The target was a membrane protein from Burkholderiaceae, possibly represented here by a single domain.

Target sequence: MPLRSLLRRAANCALAGAIGLAAAPAFARPGIDGVRFDPARTVRYQCDEGKQLTVRYFNSTDNQIAILRLDGKPLLFVSVLTGSGARYAHGAHLWITKGDEGMLEDLTKGENAPPVYANCRAVK

Starting nanobody, numbered sequentially along the chain: EVQLQESGGGLVQAGGSLRLSCAASGSGFSLQVMGWYRQAPGKQREVVAVIAPGGSAGYVDSVKGRFTISRDNAKNTVYLQMNSLKPEDTAVYYCNVLVRARGRNREWGKGTLVTVSS

Predicted starting complex, target first:
């Protein structure tokens, strides 16, 4: 499912007593079967060992997902219960963020394994 | 918070199949990462398979292509289909909730024994 499509949305706006009012174009919002997401927020991360990771975050009222590109493949990560920050999972991969920091874990490596992408920080 | 009960273990000959079930109670099941672990005699408990919310799965190399983890959120149940079983798969199998950072009330079930004979 392509979640990268941008969506369009509703127009507006009139000015009383003004001439030439132009409505802003509606932006389409990405959607899946009645779940509509806000426009994606794209964050690039710089991680240890020269690694980089681009994450696209999509949010709706009740849903949070992220698209991570790993080994050239876009993977859909879904939100997971957490106490603080955010966590997203695909398979055994767990993307853990707080503020502008993140890390990617692989749960098949055992609980003491270092993150696959460590000490990631958002690029300004 | 989440209570887990495994079932479906037993004795099976090499090459055979078993399907394990893990019934979960409590709230939030559909938003949690679930997993199957196993503990062979004399060894430490190890991860076997993990399933994320939404159904994507990951496996350790030793079981890829033979085991399938799945979940049914309507029934609050996680399954492990084990095919082409080998004697080295003999272990007590546990399911687990793998993700909860603060206020962890992590539960393991009692486990279910799988014995694979040659």
């Amino acid at each position: 499912m392509p979640l990268r499509s941008l969506l369009r949305r509703a127009a507006n706006c009139a000015l009383a007593g003004a001439i030439g009012l132009a409505a802003a174009p509606a932006f389409a919002r990405p959607g899946i079967d009645g779940v509509r997401f806000d426009p994606a927020r794209t964050v690039r991360y710089q991680c240890d060992e020269g690694k980089q990771l681009t994450v696209r975050y999509f949010n709706s009222t009740d849903n949070q997902i992220a698209i991570l590109r790993l080994d050239g493949k876009p993977l859909l990560f879904v939100s997971v219960l957490t106490g603080s920050g955010a966590r997203y999972a695909h398979g055994a991969h767990l993307w853990i963020t707080k503020g502008d920091e993140g890390m990617l874990e692989d749960l098949t490596k055992g609980e003491n394994a270092p993150p696959v992408y460590a000490n990631c920080r958002a690029v300004k | 918070e989440v209570q887990l009960q495994e079932s479906g273990g037993g004795l099976v000959q090499a090459g055979g199949s078993l399907r394990l079930s893990c019934a979960a109670s409590g709230s939030g099941f559909s938003l949690q990462v679930m997993g199957w672990y196993r503990q062979a005699p004399g060894k430490q408990r190890e991860v076997v398979a993990v399933i994320a919310p939404g159904g994507s799965a990951g496996y350790v190399d030793s079981v890829k292509g033979r085991f399938t983890i799945s979940r049914d959120n309507a029934k609050n149940t996680v399954y492990l289909q084990m095919n082409s079983l080998k004697p080295e798969d003999t272990a007590v199998y546990y399911c687990n909730v793998l993700v909860r950072a603060r206020g962890r009330n992590r539960e393991w079930g009692k486990g279910t024994l799988v014995t694979v004979s040659s």

The structures and binding effects described here were predicted by computation, and none was measured in a laboratory.

The first mutant carried R102S in the binder's CDR3, where Arg102 had no steady contact with the target. The model suggested that the swap left affinity higher than before, and this mutant became the baseline. Ser102 made no lasting contact either, although neighboring Ala101 now packed against the target's Thr82. The benefit may have come indirectly, through the way the loop settled.

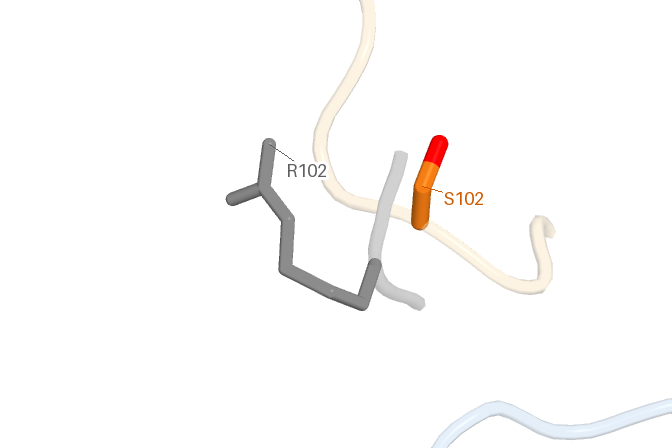
The R102S swap, with no target residue near enough to draw; close-ups show old side chains in gray, new ones in orange and target residues in blue. Throughout, dashed lines are the polar contacts of just the one model drawn; the description keeps to bonds found in a majority of the models.

In S56G/L98R, the starting points were Ser56 of CDR2, which rested on the target's His90 and hydrogen-bonded to its Gly91 backbone, and Leu98 of CDR3, which packed against target Leu107. The pair was likely a major setback. No reliable bound arrangement emerged. Losing the serine hydroxyl or putting a charge against a leucine could each have been responsible.

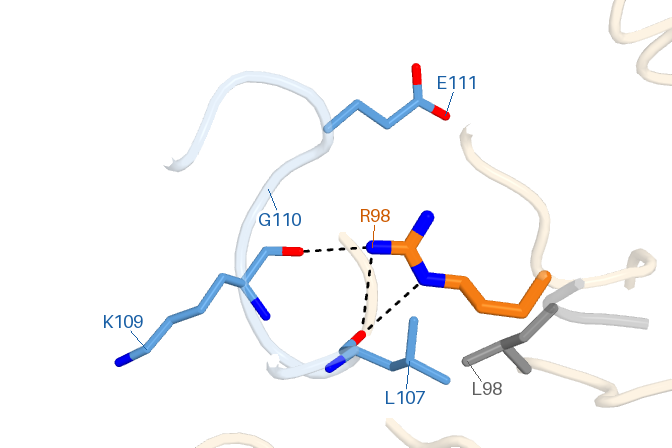
L98R beside target Leu107, Lys109, Gly110 and Glu111.

S56T/V99R revisited Ser56 and replaced CDR3's Val99, which lay against the target's Val80, Arg87, Leu94 and Leu107. On this prediction, the swaps would make binding stronger, and both entered the baseline. Thr56 kept the serine's contacts. Arg99 still touched target Leu94, and it added a salt bridge to Glu105 and hydrogen bonds with Arg87 and Glu111. A long, positive side chain plausibly suited this acidic stretch, though its contribution was not separated from the threonine's.

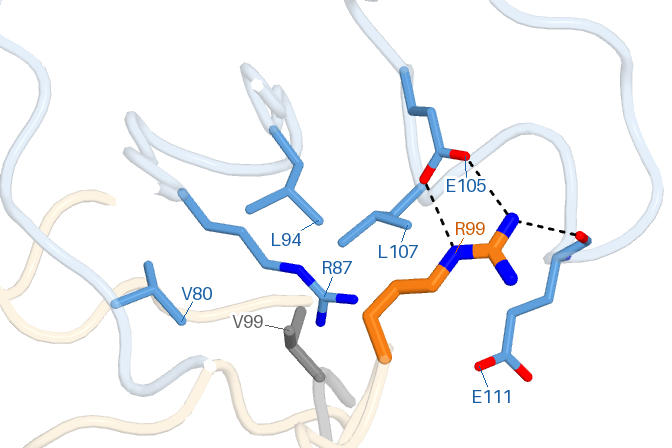
V99R among target Val80, Arg87, Leu94, Glu105, Leu107 and Glu111.

A57L enlarged a CDR2 alanine that only grazed the target's Gly91. It was expected to weaken binding, so Ala57 stayed. The leucine merely brushed target Gly91 and Ala92. Binder Arg100 gained contacts, but Ala52 left target His90 and Arg106 lost its salt bridge to target Glu111. The extra bulk seemed to shift the interface without finding a pocket to fill.

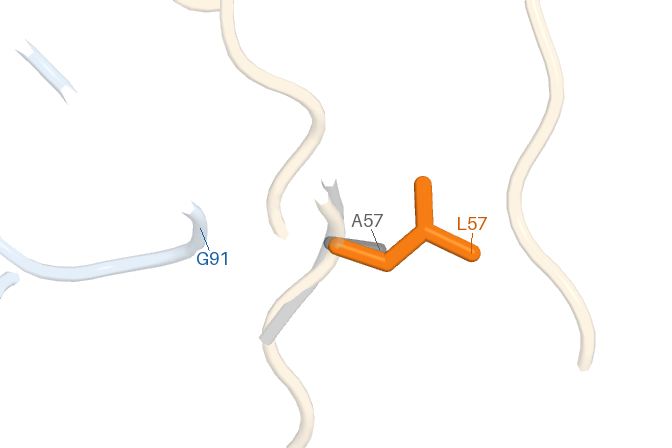
A57L next to target Gly91.

L98D put an acid in place of the binder leucine that packed on target Leu107. The predicted effect on binding was unfavorable. Asp98 scarcely reached the target's Leu94 and Leu107, and binder Val33 lost its hold on target Val80. New contacts from framework Tyr37 and Arg45 to target Glu111 did not compensate. A short, charged side chain was probably a poor partner for these leucines.

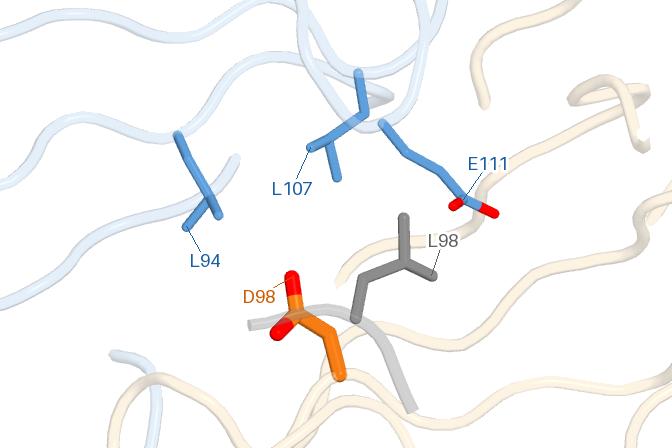
L98D with target Leu94, Leu107 and Glu111.

V33A/V50W changed Val33 in CDR1, which sat on the target's Val80, and Val50 in CDR2, which sat on its Ala92 and Leu107. The model suggested that the pair left affinity far lower than before. The complex could not be modelled with confidence. Alanine may have left a gap, tryptophan may have been too large, or both.

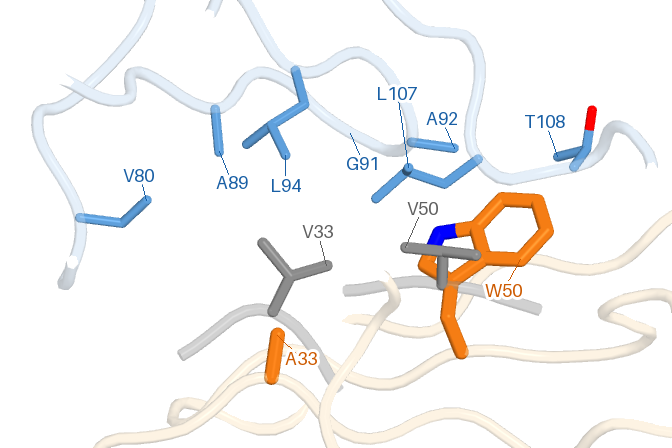
V33A/V50W near target Val80, Ala92, Leu94 and Leu107.

G58A/Y59L altered the end of CDR2, where Gly58 lightly touched the target's Gly91, Ala92 and Thr108, and Tyr59 skimmed Thr108. This mutant was likely a large step backward. Ala58 packed against target Gly91 and Ala92, but Leu59 made no steady contact, and binder Leu98 came away from target Leu107. Even an added methyl group might have displaced the binder here, although losing the tyrosine could also have mattered.

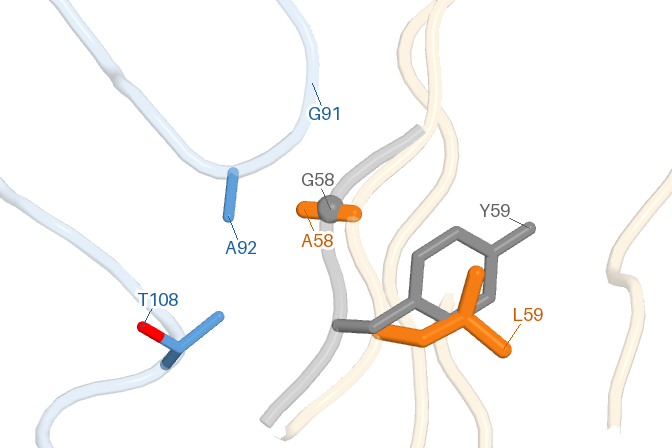
G58A/Y59L facing target Gly91, Ala92 and Thr108.

G54D/T56S/L98I combined swaps at CDR2's Gly54, which barely reached target Val78, at Thr56, which engaged target His90 and Gly91, and at Leu98, the partner of target Leu107. On this prediction, binding would be stronger, and all three swaps were carried into the baseline. Asp54 packed on Val78, the restored Ser56 kept the Gly91 hydrogen bond but not the His90 contact, and Ile98 stayed on Leu107. Binder Arg100 also gained packing on target Leu107 and hydrogen bonds to the backbone of Leu107 and Lys109. Better seating of CDR3 may have helped, but no single swap could be credited.

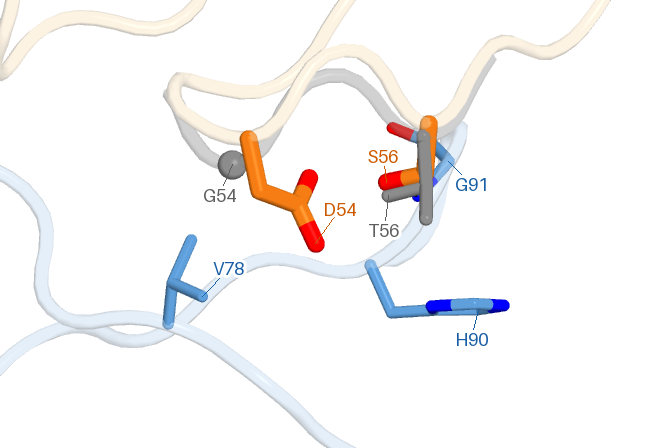
G54D and T56S with target Val78, His90 and Gly91.

R100Y replaced that CDR3 arginine, which hydrogen-bonded to the target backbone at Leu107, Lys109 and Gly110 and lay against Leu107 and Glu111. The swap was expected to weaken binding and was not kept. Tyr100 packed on target Leu81 instead, leaving the arginine's partners behind. An aromatic ring presumably could not replace a guanidinium group, which can donate hydrogen bonds to several backbone carbonyls at once.

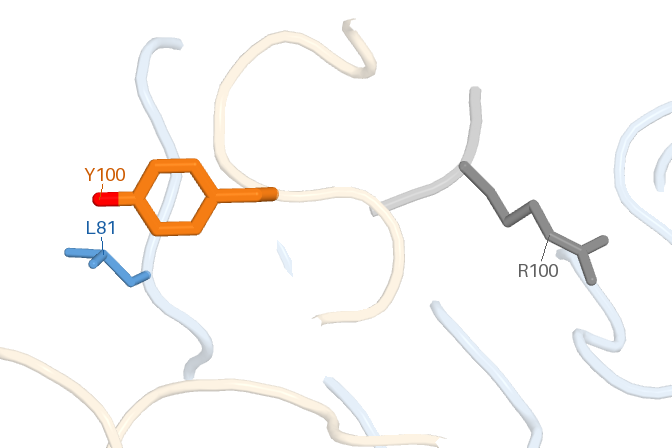
R100Y and target Leu81, with the old binder overlaid on the new pose.

D54H/R104H substituted histidine for Asp54, which rested on target Val78, and for CDR3's Arg104, which formed a salt bridge with target Glu111. The computed effect was unfavorable for binding. His54 kept Val78, reached target His90 and hydrogen-bonded to the target's Leu76 backbone, whereas His104 hardly touched Glu111. Histidine is shorter than arginine and mostly uncharged, so the lost salt bridge was a plausible cause. Binder Val33 also slipped off target Val80.

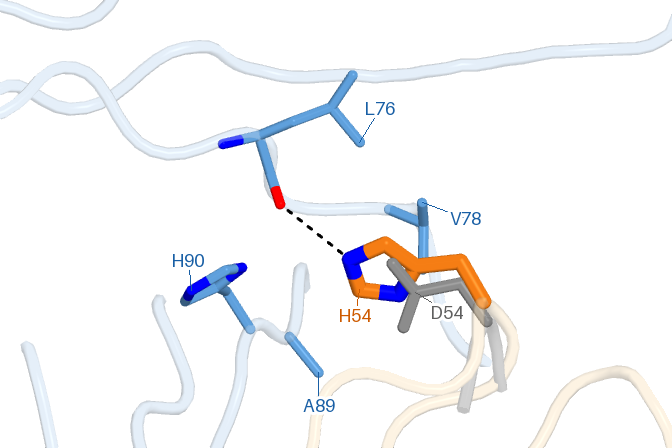
D54H beside target Leu76, Val78, Ala89 and His90.

P53W/I98L exchanged CDR2's Pro53, which packed on the target's Val78 and Val80, and returned Ile98, on target Leu107, to leucine. The model suggested a steep fall in affinity. It found no convincing placement for the binder. Since earlier baselines had accommodated Leu98, suspicion fell on the tryptophan, which was much bulkier than proline and lacked its backbone restraint.

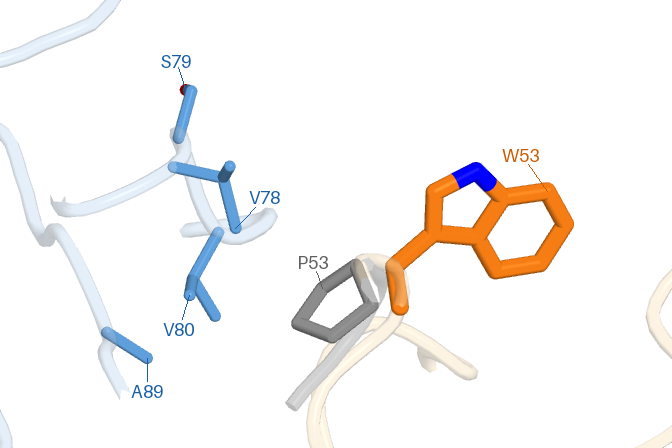
P53W overlaid on the earlier pose, with target Val78, Ser79, Val80 and Ala89.

A52S added a hydroxyl to the CDR2 alanine that packed against target Ala89. The swap was likely a wash, and the baseline kept Ala52. The serine retained Ala89, touched target His90 and hydrogen-bonded to the backbone of His90 and Gly91. Those bonds may only have repaid the cost of taking a hydroxyl out of water.

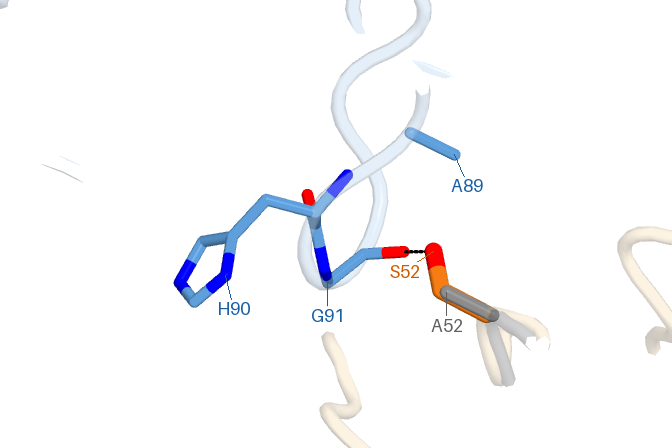
A52S against target Ala89, His90 and Gly91.

V33A/D54E/S56A changed the binder residues that contacted target Val80, Val78 and Gly91, respectively. On this prediction, the swaps would make binding much weaker. No dependable model of the complex resulted. Alanine shortened a hydrophobic contact at position 33 and removed the hydroxyl at 56, while glutamate lengthened the acid at 54. Both mutants containing V33A had fared badly, but neither tested it alone.

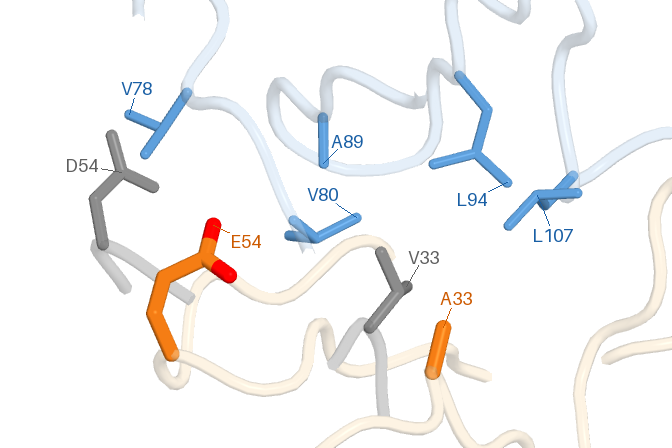
V33A and D54E near target Val78, Val80, Ala89, Leu94 and Leu107.

A57M/G58I/Y59N rewrote a CDR2 segment that made only glancing contacts, with Ala57 near target Gly91 and Ala92, Gly58 near those and Thr108, and Tyr59 near Thr108. The combination was expected to weaken binding severely. The binder's position on the target became uncertain. As with the earlier swaps here, light contact apparently did not mean there was room for larger side chains at 57 and 58, though the tyrosine had again changed too.

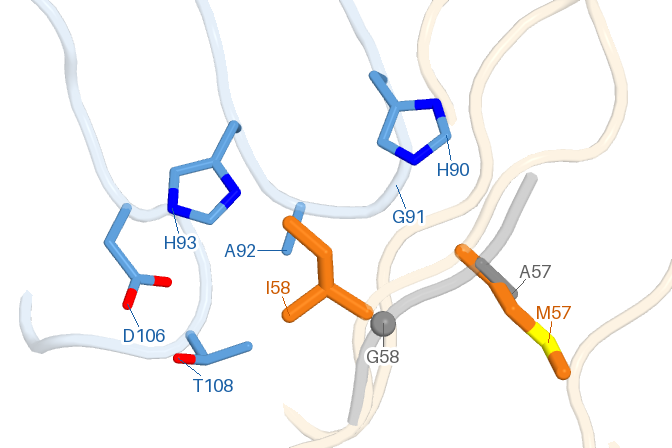
A57M and G58I overlaid on the earlier pose, near target His90, Gly91, Ala92 and Thr108.

V33P/A101G replaced Val33, on target Val80, and CDR3's Ala101, which by now packed on target Ile96 and made a backbone hydrogen bond to target Glu105. The predicted effect was strongly unfavorable. Pro33 still met Val80, but Gly101 gave up the alanine's contacts and just brushed target Glu111. Binder Arg99 and Arg100 lost their hydrogen bonds to target Arg87 and Leu107, respectively. Glycine may have loosened CDR3, or proline may have distorted the neighboring backbone.

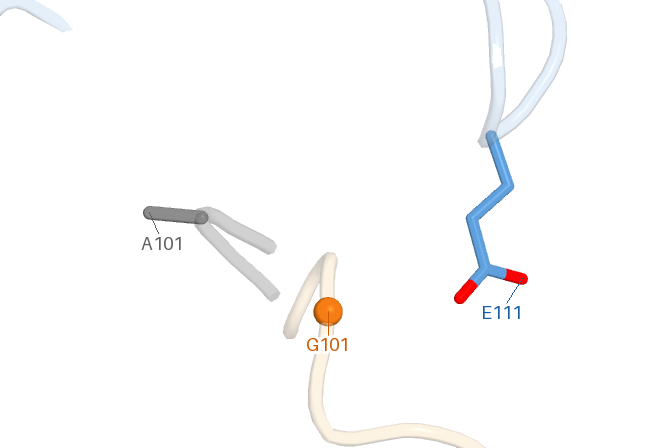
A101G and target Glu111, with the old binder overlaid on the new pose.

R100D reversed the charge of the binder arginine that held the target loop from Leu107 to Glu111. The model suggested that this left affinity lower than before. Asp100 had no steady partner. Binder Ala101 lost its bond to target Glu105 and Arg104 its salt bridge to target Glu111, although Arg99 regained a salt bridge with Glu105. Like tyrosine, aspartate could not reproduce the arginine's hydrogen bonds, and its charge was probably unwelcome near the glutamates.

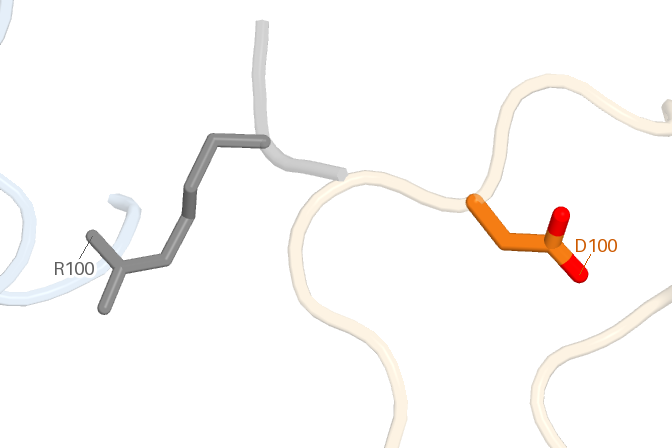
R100D with the old binder overlaid on the new pose and no target residue close enough to draw.

L31F/Y59F/R99Y introduced aromatic swaps at CDR1's Leu31, which packed on target Leu81 and paired with it backbone to backbone, at Tyr59, which skimmed target Thr108, and at Arg99, which had a backbone hydrogen bond to target Arg87. The mutant was likely a setback. Phe31 preserved the backbone pairing but lost the packing, Phe59 behaved like the tyrosine, and Tyr99 only grazed Arg87. The losses at 31 and 99 were both plausible causes.

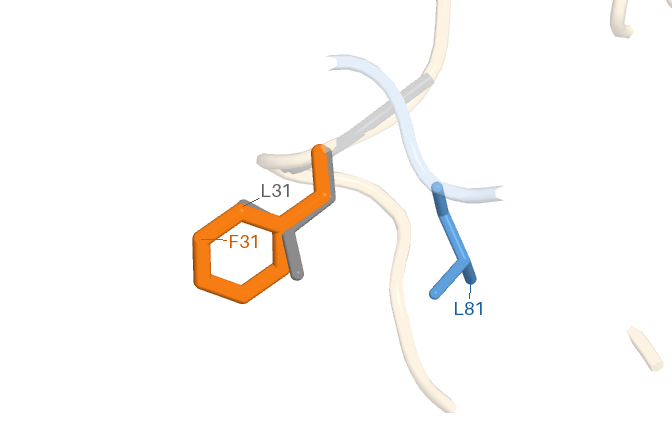
L31F alongside target Leu81.

S56T/I98D changed Ser56, hydrogen-bonded to target Gly91, and Ile98, packed on target Leu107. On this prediction, the pair would make binding weaker, so the baseline stood. Thr56 kept the hydrogen bond and recovered the contact with target His90. Asp98 again made only faint contact with the target's leucines, and binder Arg100 let go of Leu107. The aspartate was the likelier cause, because it had been unfavorable alone and threonine had served in an earlier baseline.

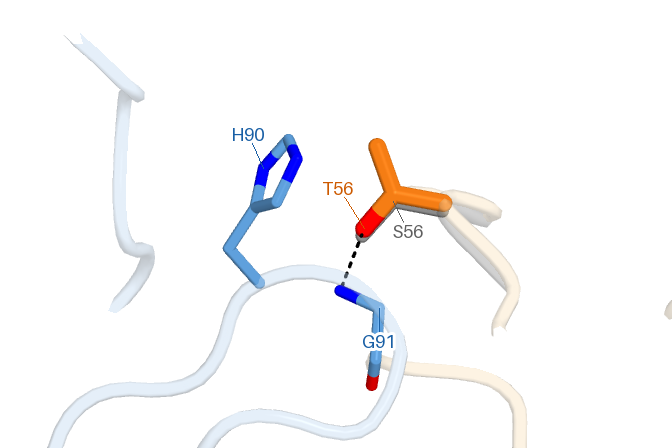
S56T with target His90 and Gly91.

The best design overall was therefore the baseline established by G54D/T56S/L98I. It differed from the starting nanobody by G54D/L98I/V99R/R102S, with position 56 back at serine. It was predicted to bind far better than the start, and its interface was modelled with confidence.

Final sequence: EVQLQESGGGLVQAGGSLRLSCAASGSGFSLQVMGWYRQAPGKQREVVAVIAPDGSAGYVDSVKGRFTISRDNAKNTVYLQMNSLKPEDTAVYYCNVIRRASGRNREWGKGTLVTVSS

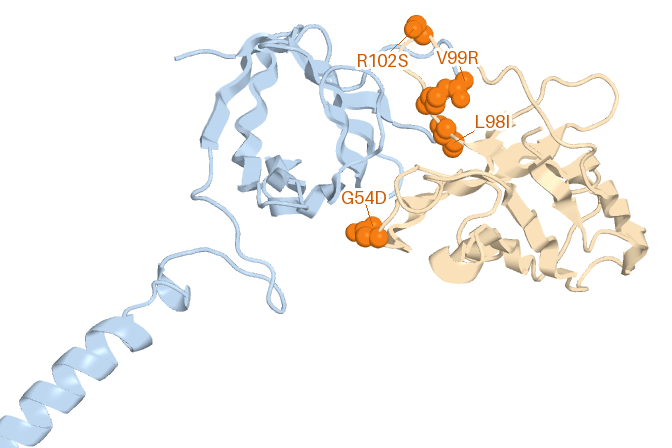
The whole final complex, with the target in pale blue, the binder in pale orange and the side chains that differ from the start as orange spheres.

Taken together, the predictions favored modestly sized nonpolar side chains against the target's hydrophobic surface. Binder Leu31 sat on target Leu81, Val33 on Val80, Pro53 on Val78 and Val80, Val50 on Ala92 and Leu107, and isoleucine or leucine at 98 on Leu107. Around the target's Ala89 to Ala92, they favored small residues, namely alanine or serine at binder position 52, serine or threonine at 56, alanine at 57 and glycine at 58. Asp54 against target Val78 belonged to the best design, but was never tested alone.

Toward the target's acidic stretch from Glu105 to Glu111, the predictions favored arginine in CDR3, most clearly at 100 for backbone hydrogen bonds and, on evidence from combined swaps, at 99 and 104. Binder Ala101 supplied packing on target Ile96, and serine was preferred to arginine at 102, which made no steady contact. The swaps to avoid on these predictions were a charge at 98, loss of Arg100 and added bulk at 57. Less certainly, because they came only in combinations, the same applied to larger residues at 50, 53 or 58, replacing Val33 or Ala101, and removing the hydroxyl at 56.